User: The target is a DUF2218 domain-containing protein from Catenulispora.

Target sequence: MPTAEGHVPTDRASRYLQQLCSHASRMRHVGIGIGHAAHRGPSVEATSDSTGRITRGSARCDLTASPTALVLHVTADDEEQLRALQEAVTRTLERAGRRDGLKVVWE

Starting antibody Fv: VH: QVQLVESGAEVKKPGSSVKVSCKASGGSFKYAGYSWVRQAPGRGLEWMGRFYPLPGTANYAQNFPGRVTITADKSTSTVYMELRSLTSDDTAVYYCARPGDSIDTVVWGQGTMVTVSS VL: AIRMTQSPSTLSASVGDRVTITCRASQTVDDYLAWYQQKPGKAPKLLIYDASNLASGVPSRFSGSGSGTEFTLTISSLQPDDFATYYCQQSDDGLRPTFGQGTRLEIK

A model of the two together, with the target as the first chain:
Amino acid sequence: MPTAEGHVPTDRASRYLQQLCSHASRMRHVGIGIGHAAHRGPSVEATSDSTGRITRGSARCDLTASPTALVLHVTADDEEQLRALQEAVTRTLERAGRRDGLKVVWE
Amino acid sequence: QVQLVESGAEVKKPGSSVKVSCKASGGSFKYAGYSWVRQAPGRGLEWMGRFYPLPGTANYAQNFPGRVTITADKSTSTVYMELRSLTSDDTAVYYCARPGDSIDTVVWGQGTMVTVSS
Amino acid sequence: AIRMTQSPSTLSASVGDRVTITCRASQTVDDYLAWYQQKPGKAPKLLIYDASNLASGVPSRFSGSGSGTEFTLTISSLQPDDFATYYCQQSDDGLRPTFGQGTRLEIK
């Protein structure tokens, strides 16, 4: 299975993790109100104060907040799904983190 | 345990430059942001800038226009702050700082006294 | 840059007193505000982060409150170890955080 690891250097990783999980939850709620399309949106949950998971189809991104970075671990069934989730997570985090100039660095 | 050790005190003439080092140990070097904060004698704290070794970017306070450069050497786990065009107003203790191993801690260097006099 | 103004600049108090220090921002900083304690010859020490969260190892007599533009640091019963200078810092503009000018708390 293809995998990728990314890092978002920040001293506010936990805050961004919680914001990401909250924002995605609201988007799922809106999608649920549109019937069948609601079941195709990404699933986001905080699994603790410092961990979370985003799922979209077969693709999954595990998030871990450390004191110095938000760590991203993505797995998927194929490279197309892997890149799609990487791009979506990058776009979301860098937009949310404009205030801090956040950058996602993929290994 | 994260530790920051700064270079020794400096005496400089007006118009010159100073480069202070901050050697990090006990933690991941490349993911932490490294800030520089100075304090003139009897005065308050003044944020100067911050550098992230990954992706290698810095931001600077507006009140040092073009005078501050923060860089790093990953091979020695050392961050540098260079302040150019010194005046006597730049006489201060210069601190480096970064997040510690716990989410609610900040680790500081011991401070570097820079004295600018003619 | 976001200007942070503390009051008072100097505060004289006795052991056991309740003290309050205020910090005002020139624009909203939401709750992106920290409080630091500094003793002479020493580096600053983080006391409060995110306006109201007590840092590890900080005594519970310290507390922070406020949001937006107005913030307070309270010490409920002053101890000898608390005589120091206190600084607020905003990080709402995370690219250019700024400190308040400081409040020196001295023994009466």
């Amino acid at each position: 299975m293809p995998t990728a690891e990314g890092h978002v250097p920040t001293d506010r990783a936990s805050r961004y993790l919680q914001q990401l999980c909250s924002h995605a939850s609201r988007m799922r709620h809106v999608g649920i109100g549109i019937g069948h399309a609601a079941h195709r949106g990404p699933s986001v949950e905080a699994t603790s104060d410092s961990t979370g998971r985003i799922t979209r189809g077969s693709a999954r991104c595990d998030l871990t907040a450390s004191p110095t970075a938000l760590v991203l671990h993505v797995t998927a069934d194929d490279e197309e799904q892997l890149r799609a989730l990487q791009e979506a997570v990058t776009r979301t985090l860098e937009r949310a983190g404009r205030r801090d100039g956040l950058k996602v660095v993929w290994e | 345990q994260v530790q920051l050790v700064e270079s020794g005190a400096e005496v400089k003439k007006p118009g010159s430059s100073v480069k202070v080092s901050c050697k990090a140990s006990g933690g991941s070097f490349k993911y932490a942001g490294y800030s520089w904060v100075r304090q003139a004698p009897g005065r308050g704290l003044e944020w100067m800038g911050r550098f992230y070794p990954l992706p290698g970017t810095a931001n600077y306070a507006q009140n040092f226009p073009g005078r501050v450069t923060i860089t790093a050497d990953k091979s020695t786990s050392t961050v540098y702050m260079e302040l150019r065009s010194l005046t006597s107003d730049d006489t201060a203790v210069y601190y480096c700082a970064r997040p510690g191993d716990s989410i609610d801690t900040v680790v500081w260097g011991q401070g570097t006294m820079v004295t600018v006099s003619s | 840059a976001i200007r942070m103004t503390q009051s008072p600049s100097t505060l004289s108090a006795s052991v056991g007193d309740r003290v309050t220090i205020t910090c005002r921002a020139s624009q909203t900083v939401d709750d992106y505000l920290a409080w630091y304690q500094q003793k002479p010859g020493k580096a600053p020490k983080l006391l409060i982060y995110d306006a109201s969260n007590l840092a590890s190892g900080v005594p519970s007599r310290f507390s922070g409150s406020g949001s937006g533009t107005e913030f307070t640091l309270t010490i409920s019963s002053l101890q000898p170890d608390d005589f120091a200078t206190y600084y607020c810092q905003q990080s709402d503009d995370g690219l250019r955080p700024t400190f308040g000018q400081g409040t020196r708390l001295e023994i009466k």

Advisor: Every structure and every effect on binding discussed here is a computational prediction, not a measurement.

User: Numbering sequentially along each chain, with H: and L: for the antibody's heavy and light chains and no prefix for the target, where does L:S91Y stand against our reference, the starting design?

Advisor: Far behind the reference in predicted binding. L:S91, in CDR-L3, hydrogen-bonds to R12 in a target loop, with both backbone and side chain involved. With tyrosine there, the antibody has no reliable placement on the target. Tyrosine keeps a hydroxyl but carries it at the end of a large ring, so it probably cannot reproduce serine's close approach to the arginine.

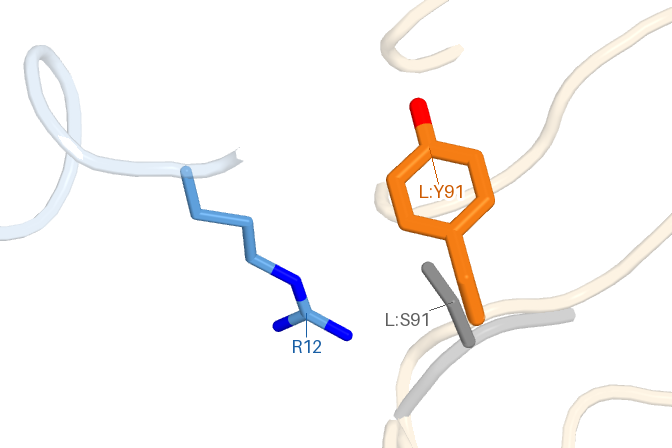
L:S91Y is shown beside R12, with the old side chain in gray, the new one in orange and the target in blue. These views use one predicted model apiece and draw its polar contacts as dashes; some don't hold up in repeat predictions, and the text doesn't count them.

User: How's binding affected by H:G100M?

Advisor: Very negatively, according to the prediction. H:G100 lies in CDR-H3 and only grazes the target's P67, and the methionine variant yields no trustworthy complex. So faint a contact does not explain so large a loss. Glycine may matter for the shape of the loop, since it allows backbone angles that other residues adopt poorly.

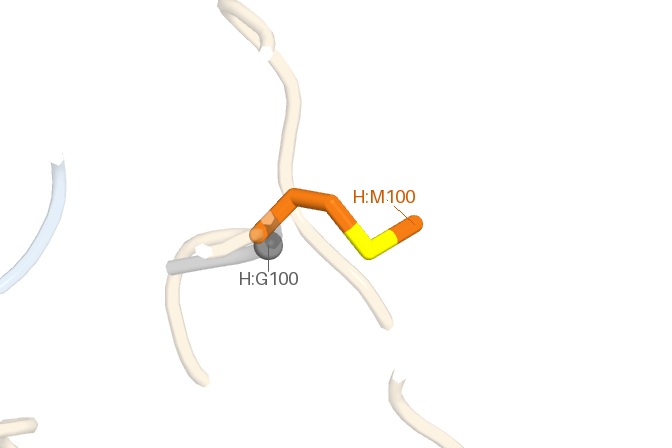
H:G100M is overlaid on the reference pose, with no target residue near enough to draw.

User: Would trading the reference for the L:D93Y variant improve our hit against the target?

Advisor: No, it is predicted to be a major setback. L:D93 in CDR-L3 makes only glancing contact with R99, yet the binding mode becomes uncertain once it is tyrosine. The swap removes a negative charge near an arginine and adds a bulky ring. Either could be responsible, as charges attract even without close contact.

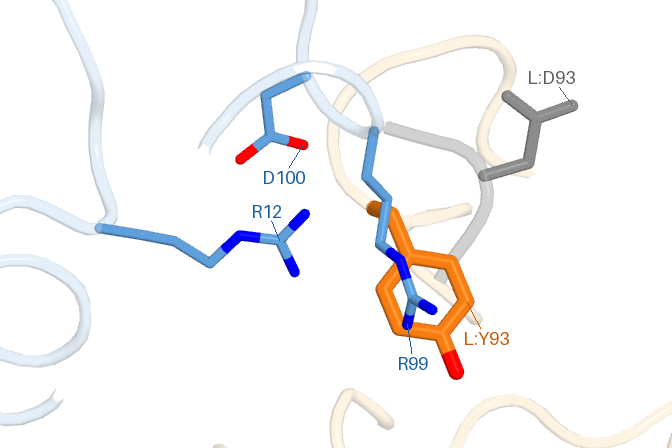
L:D93Y is laid onto the reference pose alongside the target's R12, R99 and D100.

User: Is the antibody a worse binder than the reference after H:G100D?

Advisor: Yes, it is predicted to bind far worse. Where glycine brushes P67, aspartate leaves no dependable arrangement to inspect. A short, charged side chain fares as badly as the longer, hydrophobic methionine, which suggests that the difficulty lies in giving up glycine.

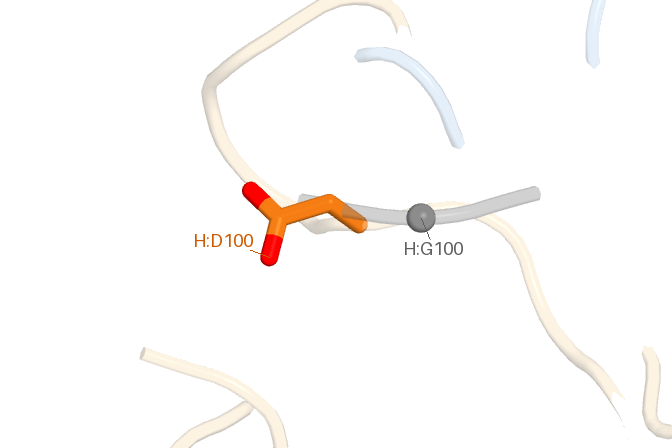
H:G100D appears with no target residue within drawing range.

User: What is the expected binding outcome of L:G94S?

Advisor: Probably greatly diminished binding. The backbone of L:G94, in CDR-L3, hydrogen-bonds to the backbone of R99, and the serine variant has no convincing fit to the target. Serine has the same backbone groups, but such a bond depends on their exact orientation. Even a small side chain may shift the turn or crowd the target.

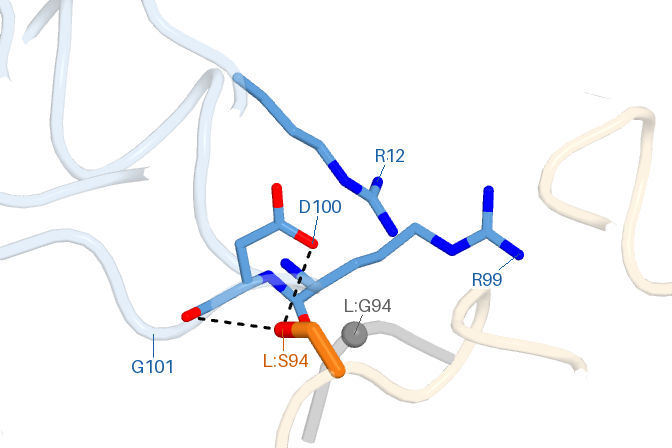
L:G94S is shown with the target's R12, R99, D100 and G101.

User: Assume H:G100Y is introduced. Is binding to the target predicted to drop?

Advisor: Yes, it is predicted to drop sharply. Glycine's marginal contact with P67 again gives way to an unresolved complex. Flexible hydrophobic, acidic and aromatic side chains all lose heavily here, so the likeliest reading is that CDR-H3 needs glycine's backbone freedom or its tiny size.

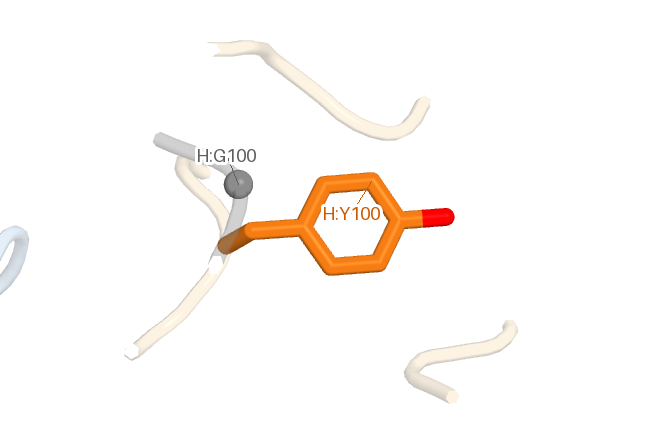
H:G100Y is seen close up, without any target residue near enough to include.

User: Where does the variant combining H:Y52L, H:I103L, L:Y32R and L:D50P stand relative to the reference?

Advisor: The prediction puts it far behind. In the reference, H:Y52 of CDR-H2 rests against P9 and T10, while H:I103 of CDR-H3 skims S14 and P67. L:Y32 of CDR-L1 lies against R12 and R15 and hydrogen-bonds to R15 and Q19, and L:D50 of CDR-L2 forms a salt bridge with R15.

The variant cannot be placed with any certainty. Its light-chain swaps put a positive charge beside target arginines and remove an acidic partner for R15, which looks unfavorable, but the loss cannot be assigned to any one swap.

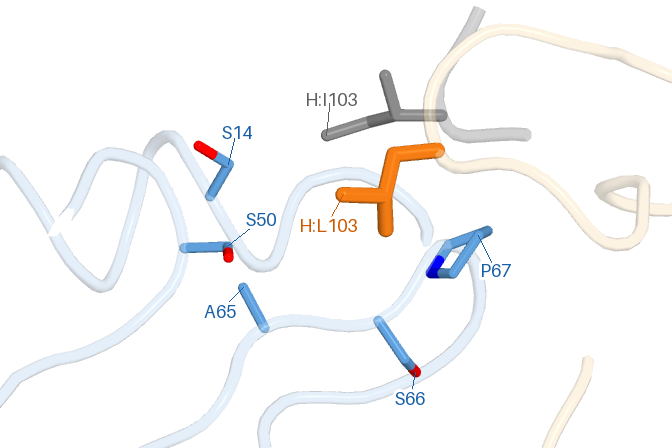
H:I103L is superimposed on the reference pose among the target's S14, S50, A65, S66 and P67.

User: How's binding affected by H:Y52L, H:L54Y, L:Y32F and L:G94S together?

Advisor: Negatively, and by a wide predicted margin. No credible complex emerges, so only the old contacts offer clues. H:Y52L removes the ring against P9 and T10, and H:L54Y enlarges the CDR-H2 residue that meets V105. L:Y32F keeps a ring for R12 and R15 but lacks the hydroxyl for hydrogen bonding to R15 and Q19. L:G94S, at the backbone link to R99, is very damaging alone and could suffice to explain this result, so the other swaps remain hard to judge.

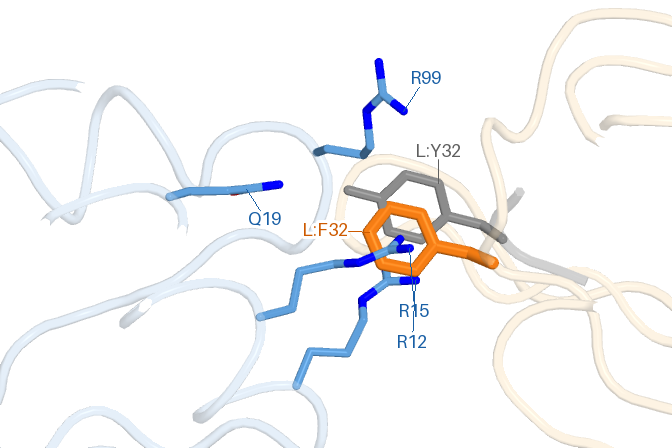
L:Y32F is set onto the reference pose next to the target's R12, R15, Q19 and R99.

User: Would H:Y52L on its own improve our hit?

Advisor: No, it is a predicted setback, though milder than either combination containing it. The tyrosine lies against P9 and T10, and with leucine the antibody's position is uncertain. Aromatic faces pair well with proline rings, and a branched leucine probably offers a poorer surface for P9.

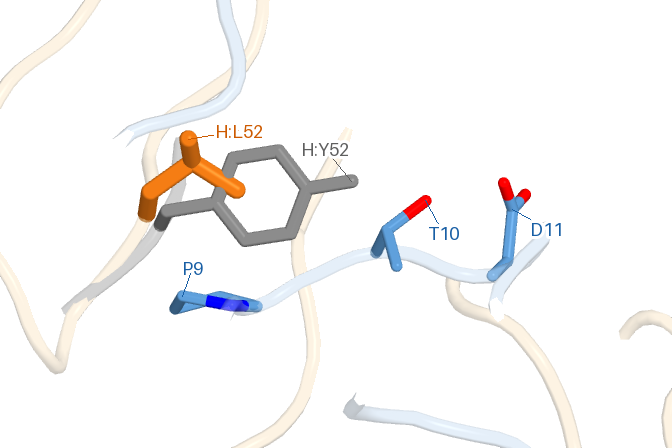
H:Y52L is shown with the target's P9, T10 and D11.

User: Is the antibody a worse binder than the reference after L:D92G?

Advisor: No, it is predicted to bind far better, and this variant becomes the reference. L:D92 in CDR-L3 presses against R99 and forms a salt bridge with it. Glycine gives up those contacts and makes a backbone hydrogen bond to R99 instead.

Removing the side chain plausibly lets the loop settle more closely around the arginine. An exposed salt bridge can be worth less than it looks, because both charges must shed water to form it.

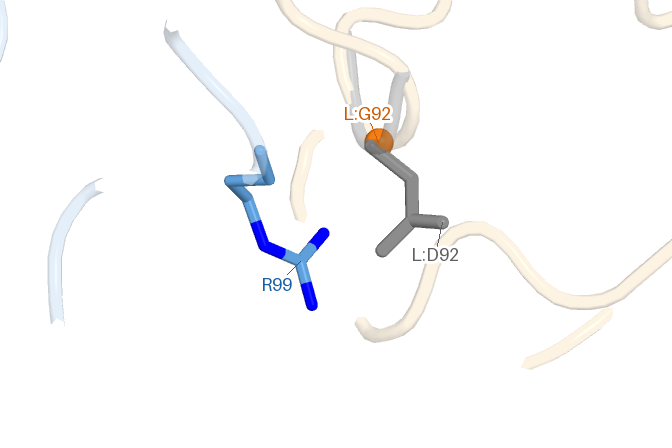
L:D92G is shown next to the target's R99.

User: What is the expected binding outcome of adding L:D31E?

Advisor: Probably much weaker binding, so the swap is not kept. L:D31 in CDR-L1 forms a salt bridge with R15 on a target helix, whereas glutamate holds no lasting contact with the target. Its neighbor L:Y32 also loses the packing against R99 that it has in the reference. The charge is unchanged, so the extra methylene seems to misplace the carboxylate and disturb the adjacent part of the loop.

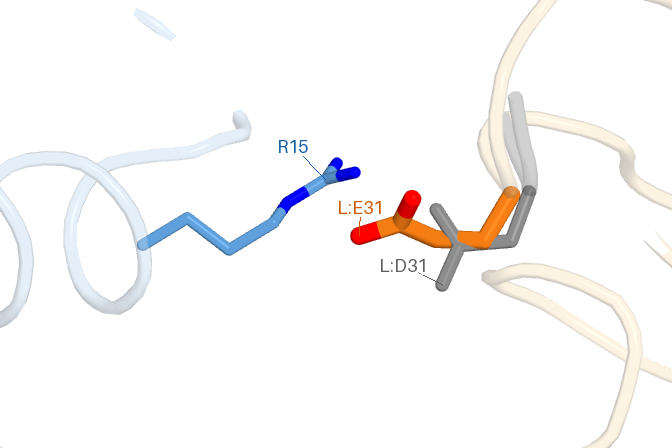
L:D31E is drawn with the target's R15.

User: Assume H:L54V, H:R98Y, L:G92N and L:L95S are introduced. Is binding predicted to drop?

Advisor: Yes, it is predicted to drop steeply. In the reference, H:L54 sits against V105 and H:R98 of CDR-H3 just reaches T68. L:G92 and L:L95 hydrogen-bond through their backbones to R99, and L:L95 also leans on D100.

The variant has no well-defined binding mode. Shortening the leucines may cost packing, asparagine may undo the benefit of glycine at L:92, and tyrosine changes both charge and shape at H:98. Their shares of the loss cannot be separated.

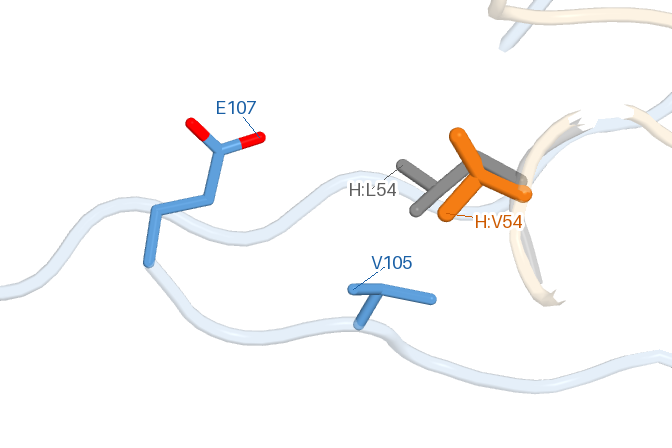
H:L54V is overlaid on the reference pose near the target's V105 and E107.

User: Where does H:I103L alone stand relative to the reference?

Advisor: About level in predicted binding, so the reference stays as it is. Isoleucine only skims S14 and P67, while leucine makes fuller contact with P67. Moving the side chain's branch point seems to fit this surface, but the added contact brings no clear gain by itself.

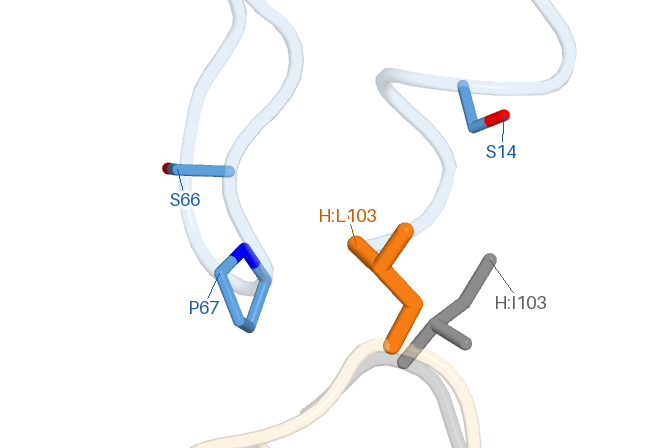
H:I103L is shown with the target's S14, S66 and P67.

User: How's binding affected by H:S102K, H:I103L, H:V106I and L:R96H together?

Advisor: Positively, in the prediction, and all four swaps pass into the new reference. H:L103 now nestles against S66 and P67, where isoleucine only brushes S14 and P67. H:K102 grazes P67 just as the serine does, and neither H:106 nor L:96 holds a persistent target contact before or after. Elsewhere, H:P99 gains packing against T68, while H:Y31 loses its hydrogen bond to the target's histidine H7.

CDR-H3 appears to sit better along the stretch from S66 to T68. Since H:I103L alone is neutral, the gain probably needs at least one of its companions, though which is unclear.

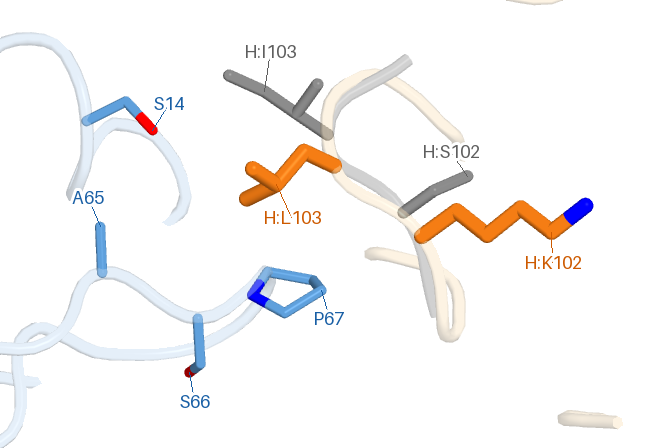
H:I103L and H:S102K are shown with the target's S14, A65, S66 and P67.

User: Would trading this reference for the H:R98H variant improve our hit?

Advisor: No, the computed result is a large setback. H:R98 has only slight contact with T68, yet the histidine variant finds no reliable seat on the target. That contact does not account for the loss. An arginine at the base of CDR-H3 often helps brace the loop, and a shorter, mostly neutral histidine may be unable to do so.

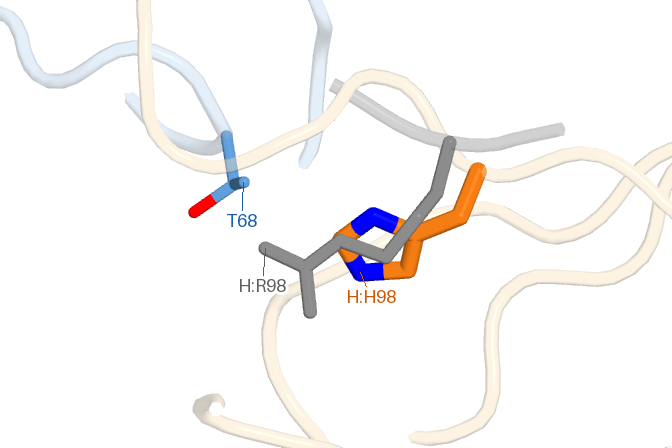
H:R98H is drawn beside the target's T68.

User: Is the antibody a worse binder than the reference after H:Y34N?

Advisor: No, it is predicted to bind better, and it becomes the reference. Neither tyrosine nor asparagine at this CDR-H1 position keeps hold of the target, and the gains appear elsewhere. H:Y31 recovers its hydrogen bond to the target's H7 and comes to rest against P9, while H:L103 extends its packing to A65. The effect therefore looks indirect, with the smaller residue perhaps giving CDR-H1 and CDR-H3 room to settle.

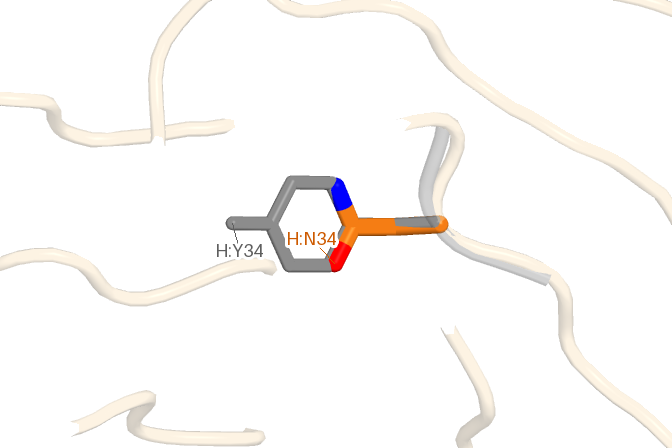
H:Y34N is shown with no target residue close enough to appear.

User: What is the expected binding outcome of H:T105S?

Advisor: Probably unchanged binding, and the reference keeps its threonine. This CDR-H3 position has no sustained target contact with either residue. Serine retains the hydroxyl and drops a methyl group that the interface apparently does not need.

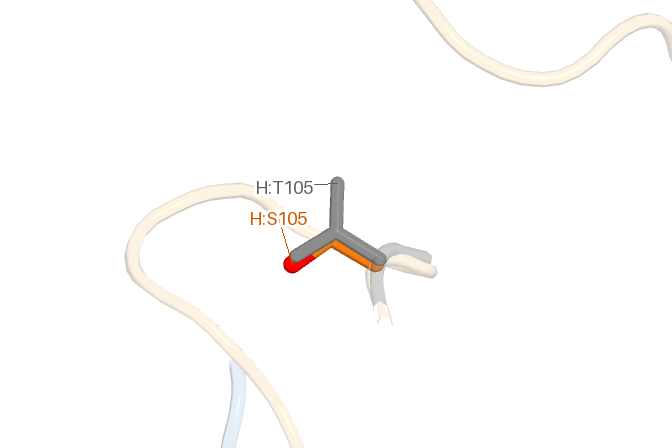
H:T105S is seen close up, with the target too distant to draw.

User: Which design comes out best overall?

Advisor: The one carrying L:D92G, L:R96H, H:Y34N, H:S102K, H:I103L and H:V106I. It is predicted to bind far better than the starting antibody, and its interface is modelled with confidence.

Final design: VH: QVQLVESGAEVKKPGSSVKVSCKASGGSFKYAGNSWVRQAPGRGLEWMGRFYPLPGTANYAQNFPGRVTITADKSTSTVYMELRSLTSDDTAVYYCARPGDKLDTIVWGQGTMVTVSS VL: AIRMTQSPSTLSASVGDRVTITCRASQTVDDYLAWYQQKPGKAPKLLIYDASNLASGVPSRFSGSGSGTEFTLTISSLQPDDFATYYCQQSGDGLHPTFGQGTRLEIK

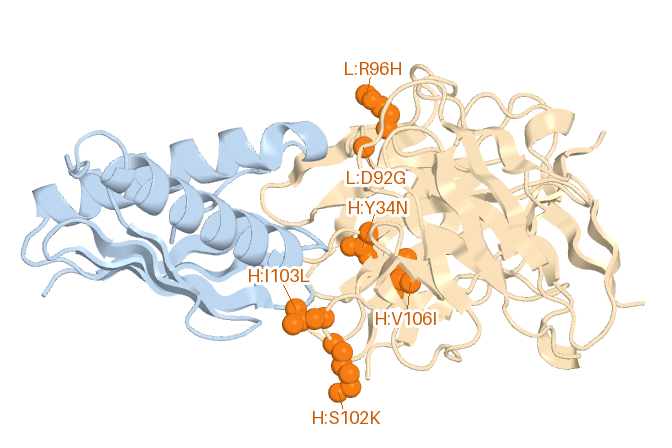
The whole final complex shows the target in pale blue, the antibody in pale orange and the side chains that differ from the start as orange spheres.

User: What does this target want from a binder?

Advisor: The predictions favor a light chain fitted closely to the target's R12, R15 and R99. Aspartates supply the salt bridges, L:D31 and L:D50 to R15 and L:D30 to R99, while the ring of L:Y32 lies against these arginines. CDR-L3 does best with small residues and backbone hydrogen bonds: serine at L:91 for R12, and glycines at L:92 and L:94 for R99. L:L95 adds a backbone bond to R99 and packing against D100.

On the heavy chain, they favor aromatic and nonpolar surfaces. H:Y31 covers the target's H7 and P9, H:Y52 covers P9 and T10, and H:L54 and H:P55 meet V105. H:A32 and H:P99 lie against T68, with the proline also reaching D11, and H:L103 spans A65 to P67. Positions with little or no target contact matter too, with glycine preferred at H:100, arginine at H:98, aspartate at L:93 and asparagine over tyrosine at H:34.

The predictions argue against adding a side chain at H:100 or L:94, putting tyrosine at L:91 or L:93, trading the ring at H:52 for leucine, or lengthening L:D31 to glutamate. Around these arginines, they favor acidic side chains only where the reach and the loop shape also fit.